Designing a Minibinder Against Hydroxymyristoyl-ACP Dehydratase

The target is hydroxymyristoyl-ACP dehydratase from a member of the Bacteroidota, an enzyme of bacterial fatty acid synthesis; the sequence used here may be one domain of it. All structures and binding effects described here were computed, not measured.

Target sequence: MLLNNFFKISKQQQEGDHTVFTIELIVNHPIYTGHFPERPIVPGVCSIEIIKECTAVVMQSPLQFIALEQSKFFNPIEPLQHKKLKVSIKIKALNKVEYLLTGDIKDTQTTFVSIKSKIKTKI

The site on the target combines a helical stretch from Gly44 to Glu49, a strand from Phe65 to Ser71 with nearby Phe73, and the loop residues Met1, Leu2, Asn5, Phe6, His29 and Pro43, with Pro30 and Ile31 beside them. Much of it is hydrophobic, with a few charged and polar groups at its margins, including Glu49 and Lys52.

The binder is a helical minibinder of 67 residues, whose first two helices supply most of the modelled contacts.

Starting design: MSAREEFIRMIIELFRELVKAARPEEFKYLFQFFARMVKSGDMSEEDRRRILREFEKIVEEELERRQ

Co-folded model of the target and the binder:
């Protein structure tokens, strides 16, 4: 899991039909190469996994992505500049095991990533 | 397992999971999309090449499985 390896959850709260996590990135993670030590950049693929792992917390179950229907990367995430991030998760049941996930990562001023995915539980 | 190795493993498994669920006509798009995302952030060239090589293997294996 990237949880407690690459990022930490410091808060979880319900906001209407969304569950919102406050996360903090582990800024000294060994995956960063140090090419720009003052400006590390999160690999875009990590954002998808962060959203997946937060969604698994909401569902209290392992899950599987079965389709990535939309993904938009608006801005790079810079751990030294973007210290606290909000991960917003909305889940709509399609049937007993399939769900439509809408997830985003943002701070108070910027949206970094938005995805829409069909997922299923592994139960 | 090291924090770096677990990171790399999770990225490879995320790609595998999507390819296994996708239609064959989506494989090229998924590969190109994930390759861009791997190239868009900071990691070593060695780690990038390793991940991209694993992505290629996953696509090849899934195409063979579906024959």
């Amino acid at each position: 899991m990237l949880l407690n390896n690459f990022f930490k959850i410091s808060k979880q709260q319900q906001e209407g039909d969304h569950t919102v996590f406050t996360i903090e990135l582990i800024v000294n993670h060994p995956i960063y190469t140090g090419h720009f030590p003052e400006r590390p950049i999160v690999p875009g693929v990590c954002s998808i996994e962060i959203i997946k792992e937060c969604t698994a917390v909401v569902m209290q179950s392992p899950l599987q992505f079965i389709a990535l229907e939309q993904s938009k990367f608006f801005n790079p995430i810079e751990p030294l500049q973007h210290k606290k991030l909000k991960v917003s998760i909305k889940i709509k049941a399609l049937n007993k095991v399939e769900y439509l996930l809408t997830g985003d990562i943002k701070d108070t001023q910027t949206t970094f990533v938005s995805i829409k995915s069909k997922i299923k539980t592994k139960i | 397992m090291s924090a770096r190795e677990e990171f790399i493993r999770m990225i490879i498994e995320l790609f595998r999971e999507l390819v296994k669920a996708a239609r064959p006509e989506e494989f090229k798009y998924l590969f190109q999309f994930f390759a861009r995302m791997v190239k868009s952030g900071d990691m070593s060239e060695e780690d990038r090449r390793r991940i991209l090589r694993e992505f290629e293997k996953i696509v090849e294996e899934e195409l063979e499985r579906r024959q």

This was the first working design. Each trial applied one or more swaps to the working design, which was replaced only when a variant scored above it.

Trial 1 combined E6R, I8F, L14H and L18R, all on the binder's first helix. Glu6 had hydrogen-bonded to the backbone of the target's Met1, Ile8 had packed on Ile31, Leu14 on Ile48 and Glu49, and Leu18 on Phe65 and Ala67. The result was a large predicted loss, and the starting design stayed in place. The model gave no reliable placement for the variant, so its new contacts cannot be read. One likely problem is the charge that L18R put beside hydrophobic Phe65 and Ala67, though the four swaps were not separated.

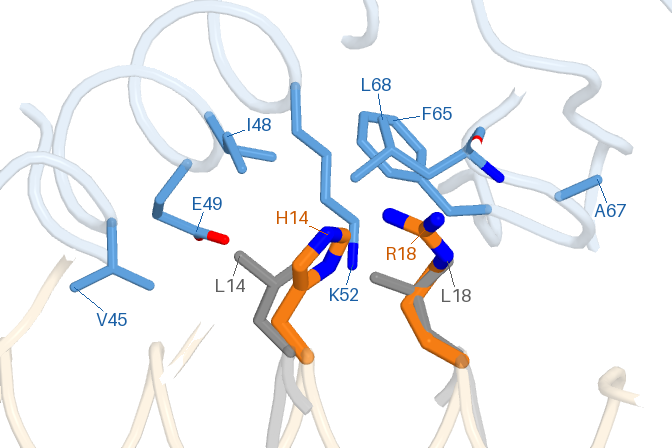
L14H and L18R laid onto the starting design's pose, with old side chains gray, new ones orange and target residues blue, including Ile48, Glu49, Phe65 and Ala67. The close-ups each come from a single predicted structure, whose polar contacts are dashed; the description keeps to bonds found in a majority of the models.

Trial 2 brought together E6L, F7L, L14I and M37H. Besides the Glu6 and Leu14 contacts already described, the swaps touched Phe7, which had packed on the target's Leu2, Phe6, His29, Ile31, Pro43 and Cys46, and Met37 on the second helix, which had packed on Gly44, Val45, Ile48 and Phe73 and paired backbone to backbone with Gly44. The variant scored far below the working design, which was kept. Its position on the target was too uncertain to interpret. Leucine is smaller than phenylalanine and lacks its ring, so F7L may have left the Phe7 pocket poorly filled, but any of the four could have contributed.

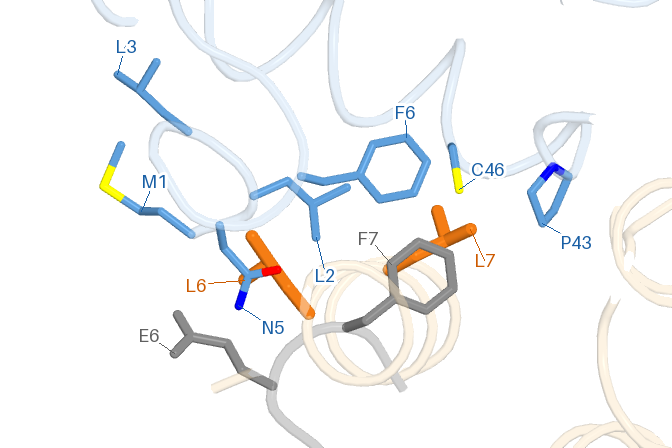
F7L and E6L laid onto the earlier pose, near the target's Met1, Leu2, Phe6, Pro43 and Cys46.

Trial 3 paired M37H with D42P. Met37 had the contacts just listed, and Asp42, in the loop after the second helix, had packed on the target's Ile41 and hydrogen-bonded to it. There was no real predicted change, and the working design stood. In the new model His37 packed on Pro43 and Gly44, while Pro42 packed on Ile31, Tyr32 and Pro43. The binder also shifted: Leu14, Leu18 and Ala21 gained contacts with Val45, Ile48 and Phe65 respectively, while Ala3 and Arg4 lost Pro30 and Ile8 lost Ile31. These gains and losses may roughly have cancelled.

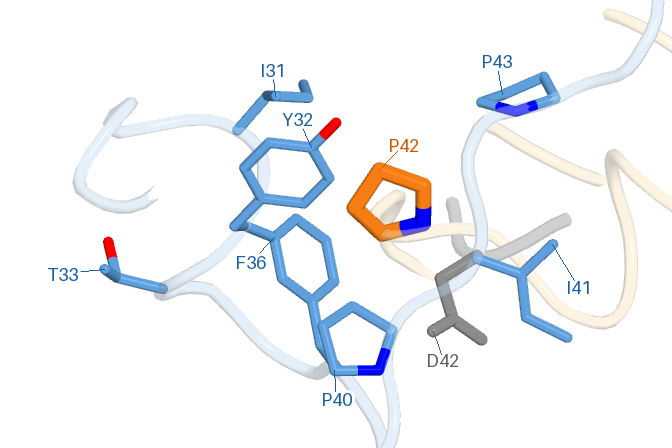
D42P in the loop after the second helix, near the target's Ile31, Tyr32, Ile41 and Pro43.

Trial 4 joined F7V to F34Y. Phe7 sat in its pocket of six target residues, and Phe34, on the second helix, packed on Val45. A large predicted loss followed, so neither swap was carried forward. No trustworthy arrangement of the variant emerged. Valine is much smaller than phenylalanine and would probably fill the pocket less well, though the share owed to F34Y is unknown.

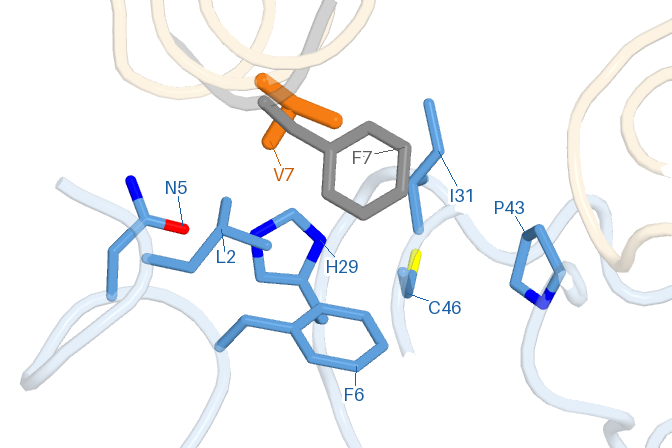
F7V laid onto the earlier pose, near the target's Leu2, Phe6, His29, Ile31, Pro43 and Cys46.

Trial 5 tested F7Y, I8V, E17D and S40Q together. Phe7 and Ile8 had the contacts already given. Glu17 formed a salt bridge with the target's Lys52, packed on Gln64 and Phe65, and hydrogen-bonded to the backbone of Phe65; Ser40 hydrogen-bonded to the backbone of Gly44. The variant scored far below, leaving the working design unchanged, and the model could not place it dependably. Tyrosine keeps the aromatic ring but adds a polar hydroxyl, which may suit a largely hydrophobic pocket badly; the other three swaps remain possible causes.

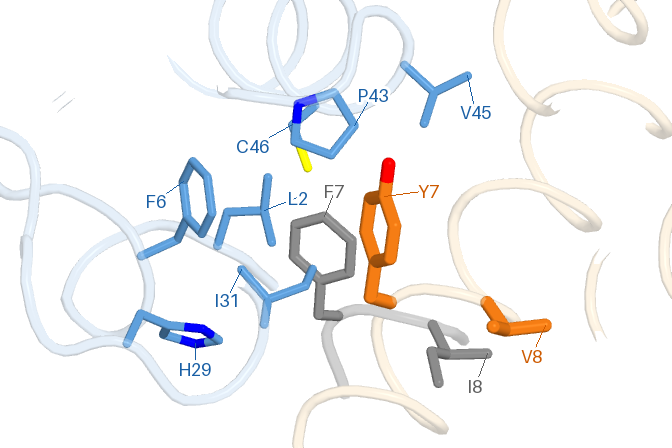
F7Y and I8V, near the target's Leu2, Phe6, His29, Ile31, Val45 and Cys46.

Trial 6 made the swaps F7L, L18D, A21N and F34M. The old residues packed on the Phe7 pocket, on Phe65 and Ala67, on Ile66, and on Val45, in that order. Again the predicted loss was large, and the working design held. With the pose unresolved, no replacement contacts can be described. Asp18 would have set a charge against hydrophobic residues, a plausible cost, but one that cannot be told apart from the others.

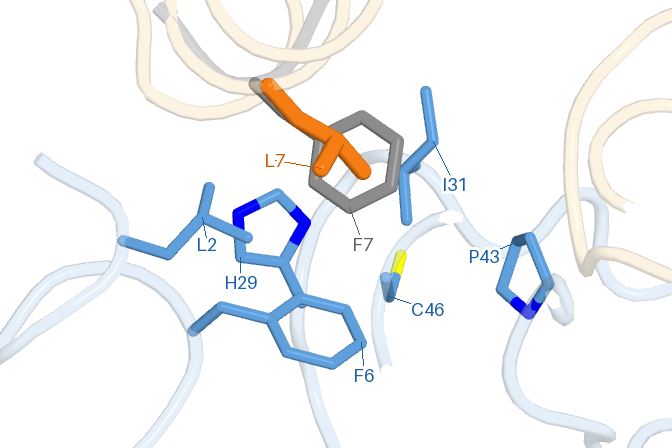
F7L laid onto the earlier pose, near the target's Leu2, Phe6, His29, Ile31, Pro43 and Cys46.

Trial 7 changed two acidic residues of the first helix, with E6Q and E17R. Glu6 reached the backbone of the target's Met1, and Glu17 held the salt bridge to Lys52. This variant too scored far below the working design, which was retained, and its pose could not be trusted. E17R turns an attraction to Lys52 into a likely repulsion, although E6Q may also have mattered.

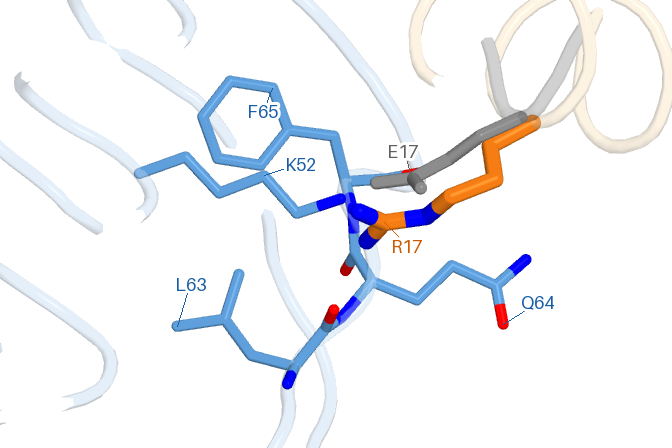
E17R laid onto the earlier pose, near the target's Lys52, Leu63, Gln64 and Phe65.

Trial 8 combined L14I, Y29R, F33E and L52I. Leu14 packed on the target's Ile48 and Glu49; Tyr29 made only slight contact with Ser71; Phe33 packed on Ile48, Leu68, Ser71 and Phe73; and the binder's Leu52, on the third helix, had no lasting contact. The outcome was a predicted gain, and all four swaps entered the working design. Ile14 now packed on Leu2, Val45 and Glu49, Arg29 on Phe73, and Glu33 on Gly44 and Phe73, while Ile52 still touched nothing consistently. The binder shifted, with Leu18 gaining Val45 and Ile48 and Ile11 gaining Cys46, as Arg4, Ile8 and Glu17 gave up some packing. The better-packed first helix may explain the gain, but no single swap can be credited.

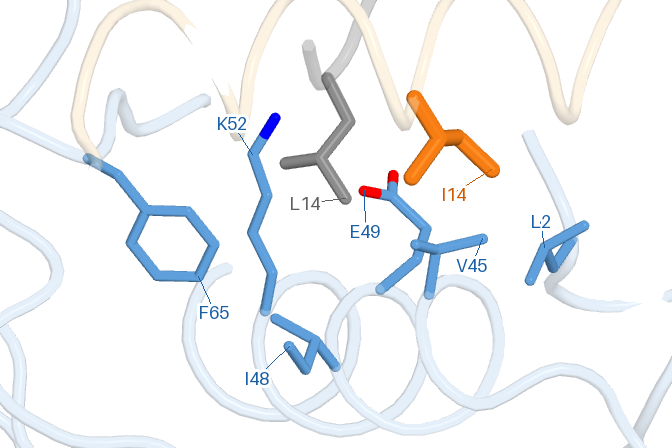
L14I on the first helix, near the target's Leu2, Val45, Ile48 and Glu49.

Trial 9 applied E26D, L30R, E33D and M37I, all on the second helix. Glu26 hydrogen-bonded to the target's Ser71, Leu30 lightly touched Val45, Ile48, Leu68 and Phe73, Glu33 packed on Gly44 and Phe73, and Met37 packed on Pro43. This gave a predicted loss, so the swaps were dropped. Arg30 did hydrogen-bond to Ser71 and to the backbone of Leu68, and Ile37 gained packing on Gly44 and Phe73, but Asp26 lost its hold on Ser71 and Asp33 kept only Phe73. The shorter Asp26 side chain may simply have fallen short, though the combination hides its share.

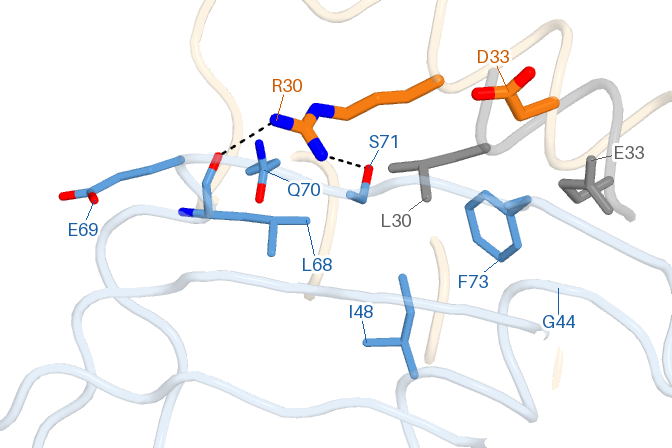
L30R and E33D, near the target's Gly44, Ile48, Leu68, Ser71 and Phe73.

Trial 10 made one swap, R36Y, at a second-helix position with no stable contact to the target. The variant scored level with the working design, which was kept. Tyr36 now packed on Ile41, so one added contact here was apparently worth little.

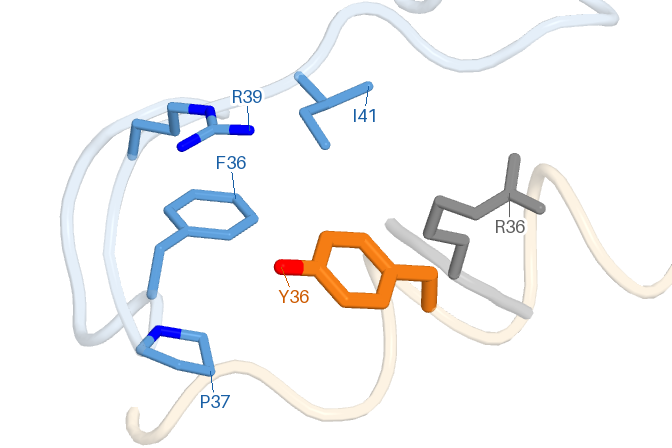
R36Y, near the target's Phe36, Pro37, Arg39 and Ile41.

Trial 11 grouped F7Y, E17K, R23Q and E26K. Phe7 packed on the target's Phe6, His29 and Ile31; Glu17 bridged to Lys52 but also lay near like-charged Glu49; Arg23 grazed Leu68 and Glu69; and Glu26 hydrogen-bonded to Ser71. The predicted loss was large, and the working design did not change. No dependable pose was available. Lys17 would probably repel Lys52, but the four effects cannot be separated.

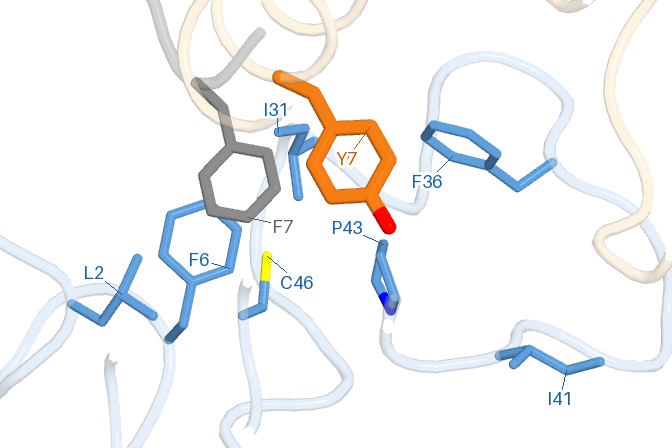
F7Y, near the target's Leu2, Phe6, Ile31, Pro43 and Cys46.

Trial 12 tested A21Y alone. Ala21, near the end of the first helix, packed on the target's Phe65 and paired backbone to backbone with Leu68. This single swap brought a large predicted loss and was rejected. Yet Tyr21 kept the backbone pairing, packed on Gln64, Phe65 and Ile66, and added a hydrogen bond to Gln64. The contacts therefore do not explain the result; the much larger side chain may crowd this spot.

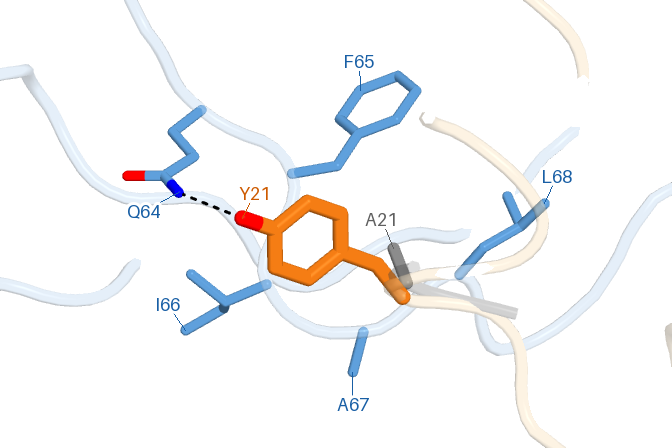
A21Y, near the target's Gln64, Phe65, Ile66 and Leu68.

Trial 13 was the single swap I11L, where Ile11 packed on the target's Cys46. No meaningful predicted difference appeared, and isoleucine stayed. Leu11 packed on both Pro43 and Cys46. The two side chains are alike in size and hydrophobicity, which fits the even result.

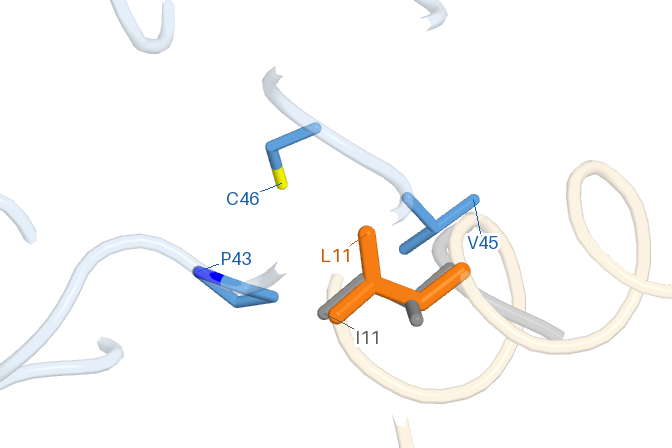
I11L, near the target's Pro43, Val45 and Cys46.

Trial 14 made the swap R29E, reversing the charge of a residue that packed on the target's Phe73. The variant came out about equal, and Arg29 was kept. Glu29 still packed on Phe73. Elsewhere Glu26 gained a hydrogen bond to the backbone of Ser71, Leu30 packed on Phe73 and Ser40 on Pro37, while Ala3 lost Pro30. The sign of the charge seems to matter little at this position.

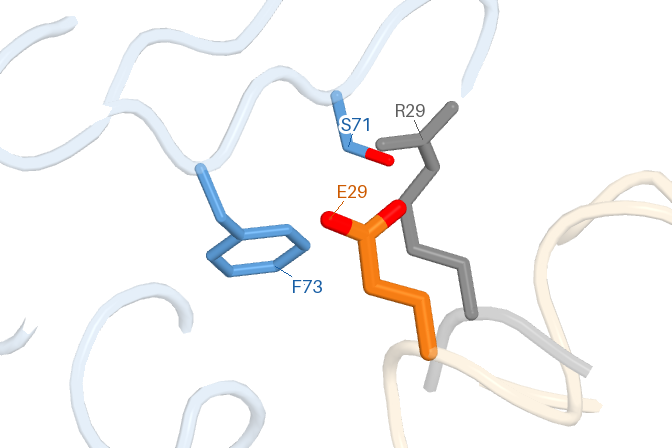
R29E, near the target's Ser71 and Phe73.

Trial 15 joined E26R to E33V. Glu26 hydrogen-bonded to the target's Ser71, and Glu33 packed on Gly44 and Phe73. The pair scored below the working design, and neither swap was kept. Arg26 only brushed Leu68 and Val33 only brushed Ser71. The binder shifted, gaining contacts for Met10, Ile14 and Glu17 but losing others from Ala3, Ile11 and Leu18. The lost polar contact with Ser71 may have contributed, though the two swaps were not separated.

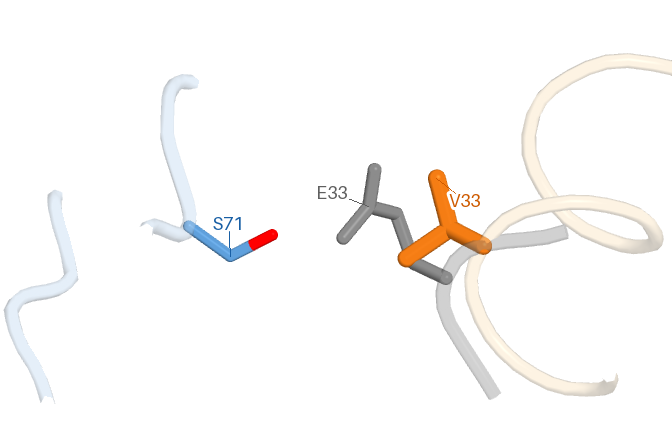
E33V, with the old binder laid onto the new pose, near the target's Ser71.

Trial 16 was L30Y alone. Leu30, on the second helix, made only light contact with the target's Val45, Ile48, Leu68 and Phe73. The swap gave a predicted gain, and Tyr30 joined the working design. It packed firmly on Val45, Ile48 and Phe73, Ile8 regained Ile31, and Glu33 exchanged its packing on Gly44 for a hydrogen bond to that residue's backbone. The larger aromatic side chain probably covers more of this hydrophobic patch.

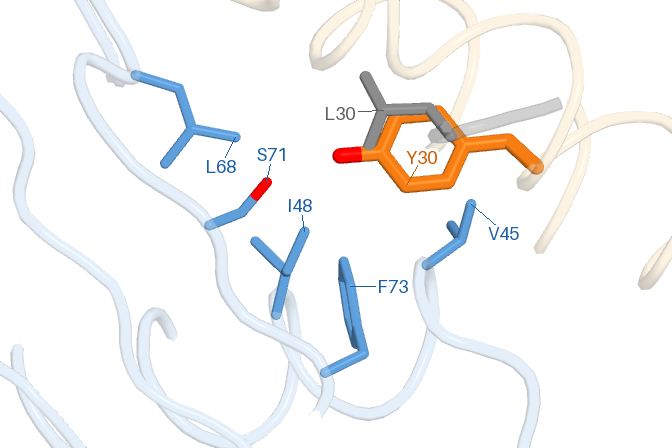
L30Y, near the target's Val45, Ile48, Leu68, Ser71 and Phe73.

Trial 17 paired I11Y with R36E. Ile11 packed on the target's Cys46, and Arg36 now formed a salt bridge with Glu38. The variant scored above the working design, and both swaps were carried forward. Tyr11 packed on Pro43, Val45 and Cys46, while Glu36 made no stable contact; Tyr30 lost Phe73 and Ser40 lost Phe36. The broader reach of Tyr11 is the likelier source of the predicted gain, but the pair was never split.

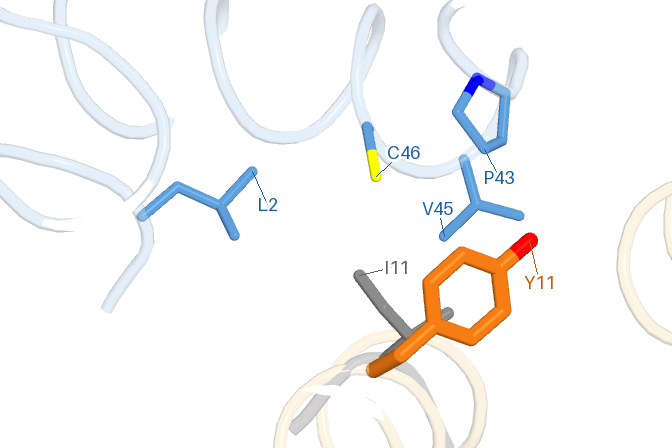
I11Y, near the target's Leu2, Pro43, Val45 and Cys46.

Trial 18 combined F7L with G41I. Phe7 packed on the target's Leu2, Phe6, His29, Ile31 and Cys46, and Gly41, in the loop, had no steady contact. The outcome was a large predicted loss, and the working design remained. Leu7 kept only Phe6, and Ile41 still made no lasting contact. Met10 and Tyr11 gained Phe6 and Glu17 regained Lys52, but Ala3, Arg4 and Tyr11 lost packing elsewhere. The smaller Leu7 probably leaves much of the pocket empty, though G41I may have added to the loss.

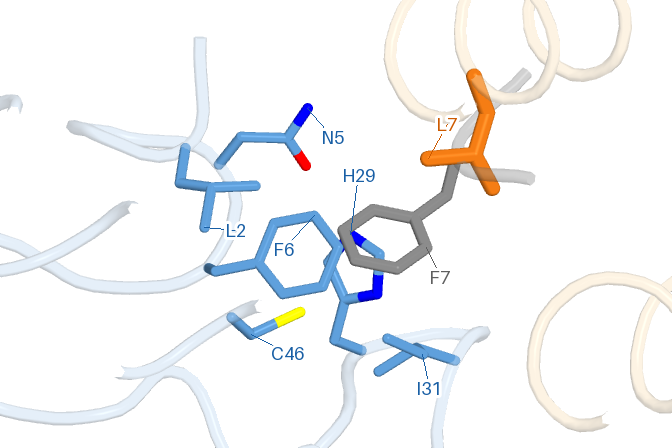
F7L, near the target's Leu2, Phe6, His29, Ile31 and Cys46.

The best design overall was therefore the one from Trial 17, which carries L14I, Y29R, F33E, L52I, L30Y, I11Y and R36E and scores far above the starting design in predicted binding.

Final design: MSAREEFIRMYIEIFRELVKAARPEEFKRYFQEFAEMVKSGDMSEEDRRRIIREFEKIVEEELERRQ

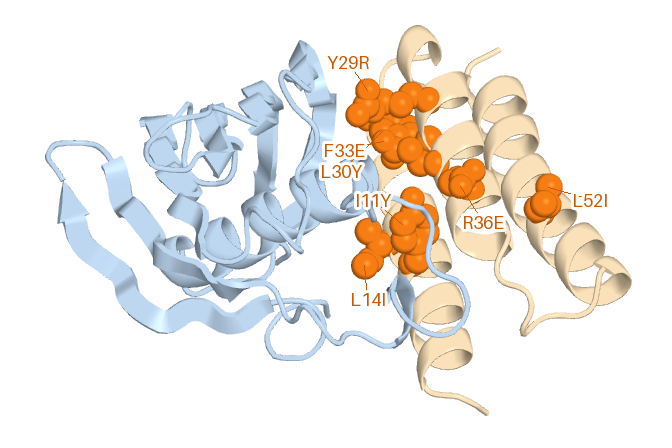
The whole final complex, with the target pale blue, the binder pale orange and the side chains that differ from the start shown as orange spheres.

For this target, the predictions favor a binder whose first helix fills the hydrophobic groove and whose second helix covers the patch around Val45 and Ile48. Position 7 calls for phenylalanine: leucine, valine and tyrosine all came with large predicted losses, though always alongside other swaps. Position 11 accepts isoleucine or leucine about equally, and tyrosine looks better still, with the doubt that it was tested beside R36E. Position 30 favors tyrosine, the clearest gain because it was tested alone. Position 21 should stay small, since tyrosine there was costly by itself. Position 18 suits leucine, and charged replacements are best avoided, although they were tried only in groups.

Polar positions need more selective care. Glutamate at 17 suits the neighborhood of the target's Lys52, and positive charge there is a poor bet; glutamate at 26 can hydrogen-bond to Ser71, a contact not seen with any replacement tried. Both lessons come from combined swaps. Position 29 tolerates either charge, and position 36 appears forgiving. Finally, an added contact is not a predicted gain in itself, as A21Y and R36Y both showed.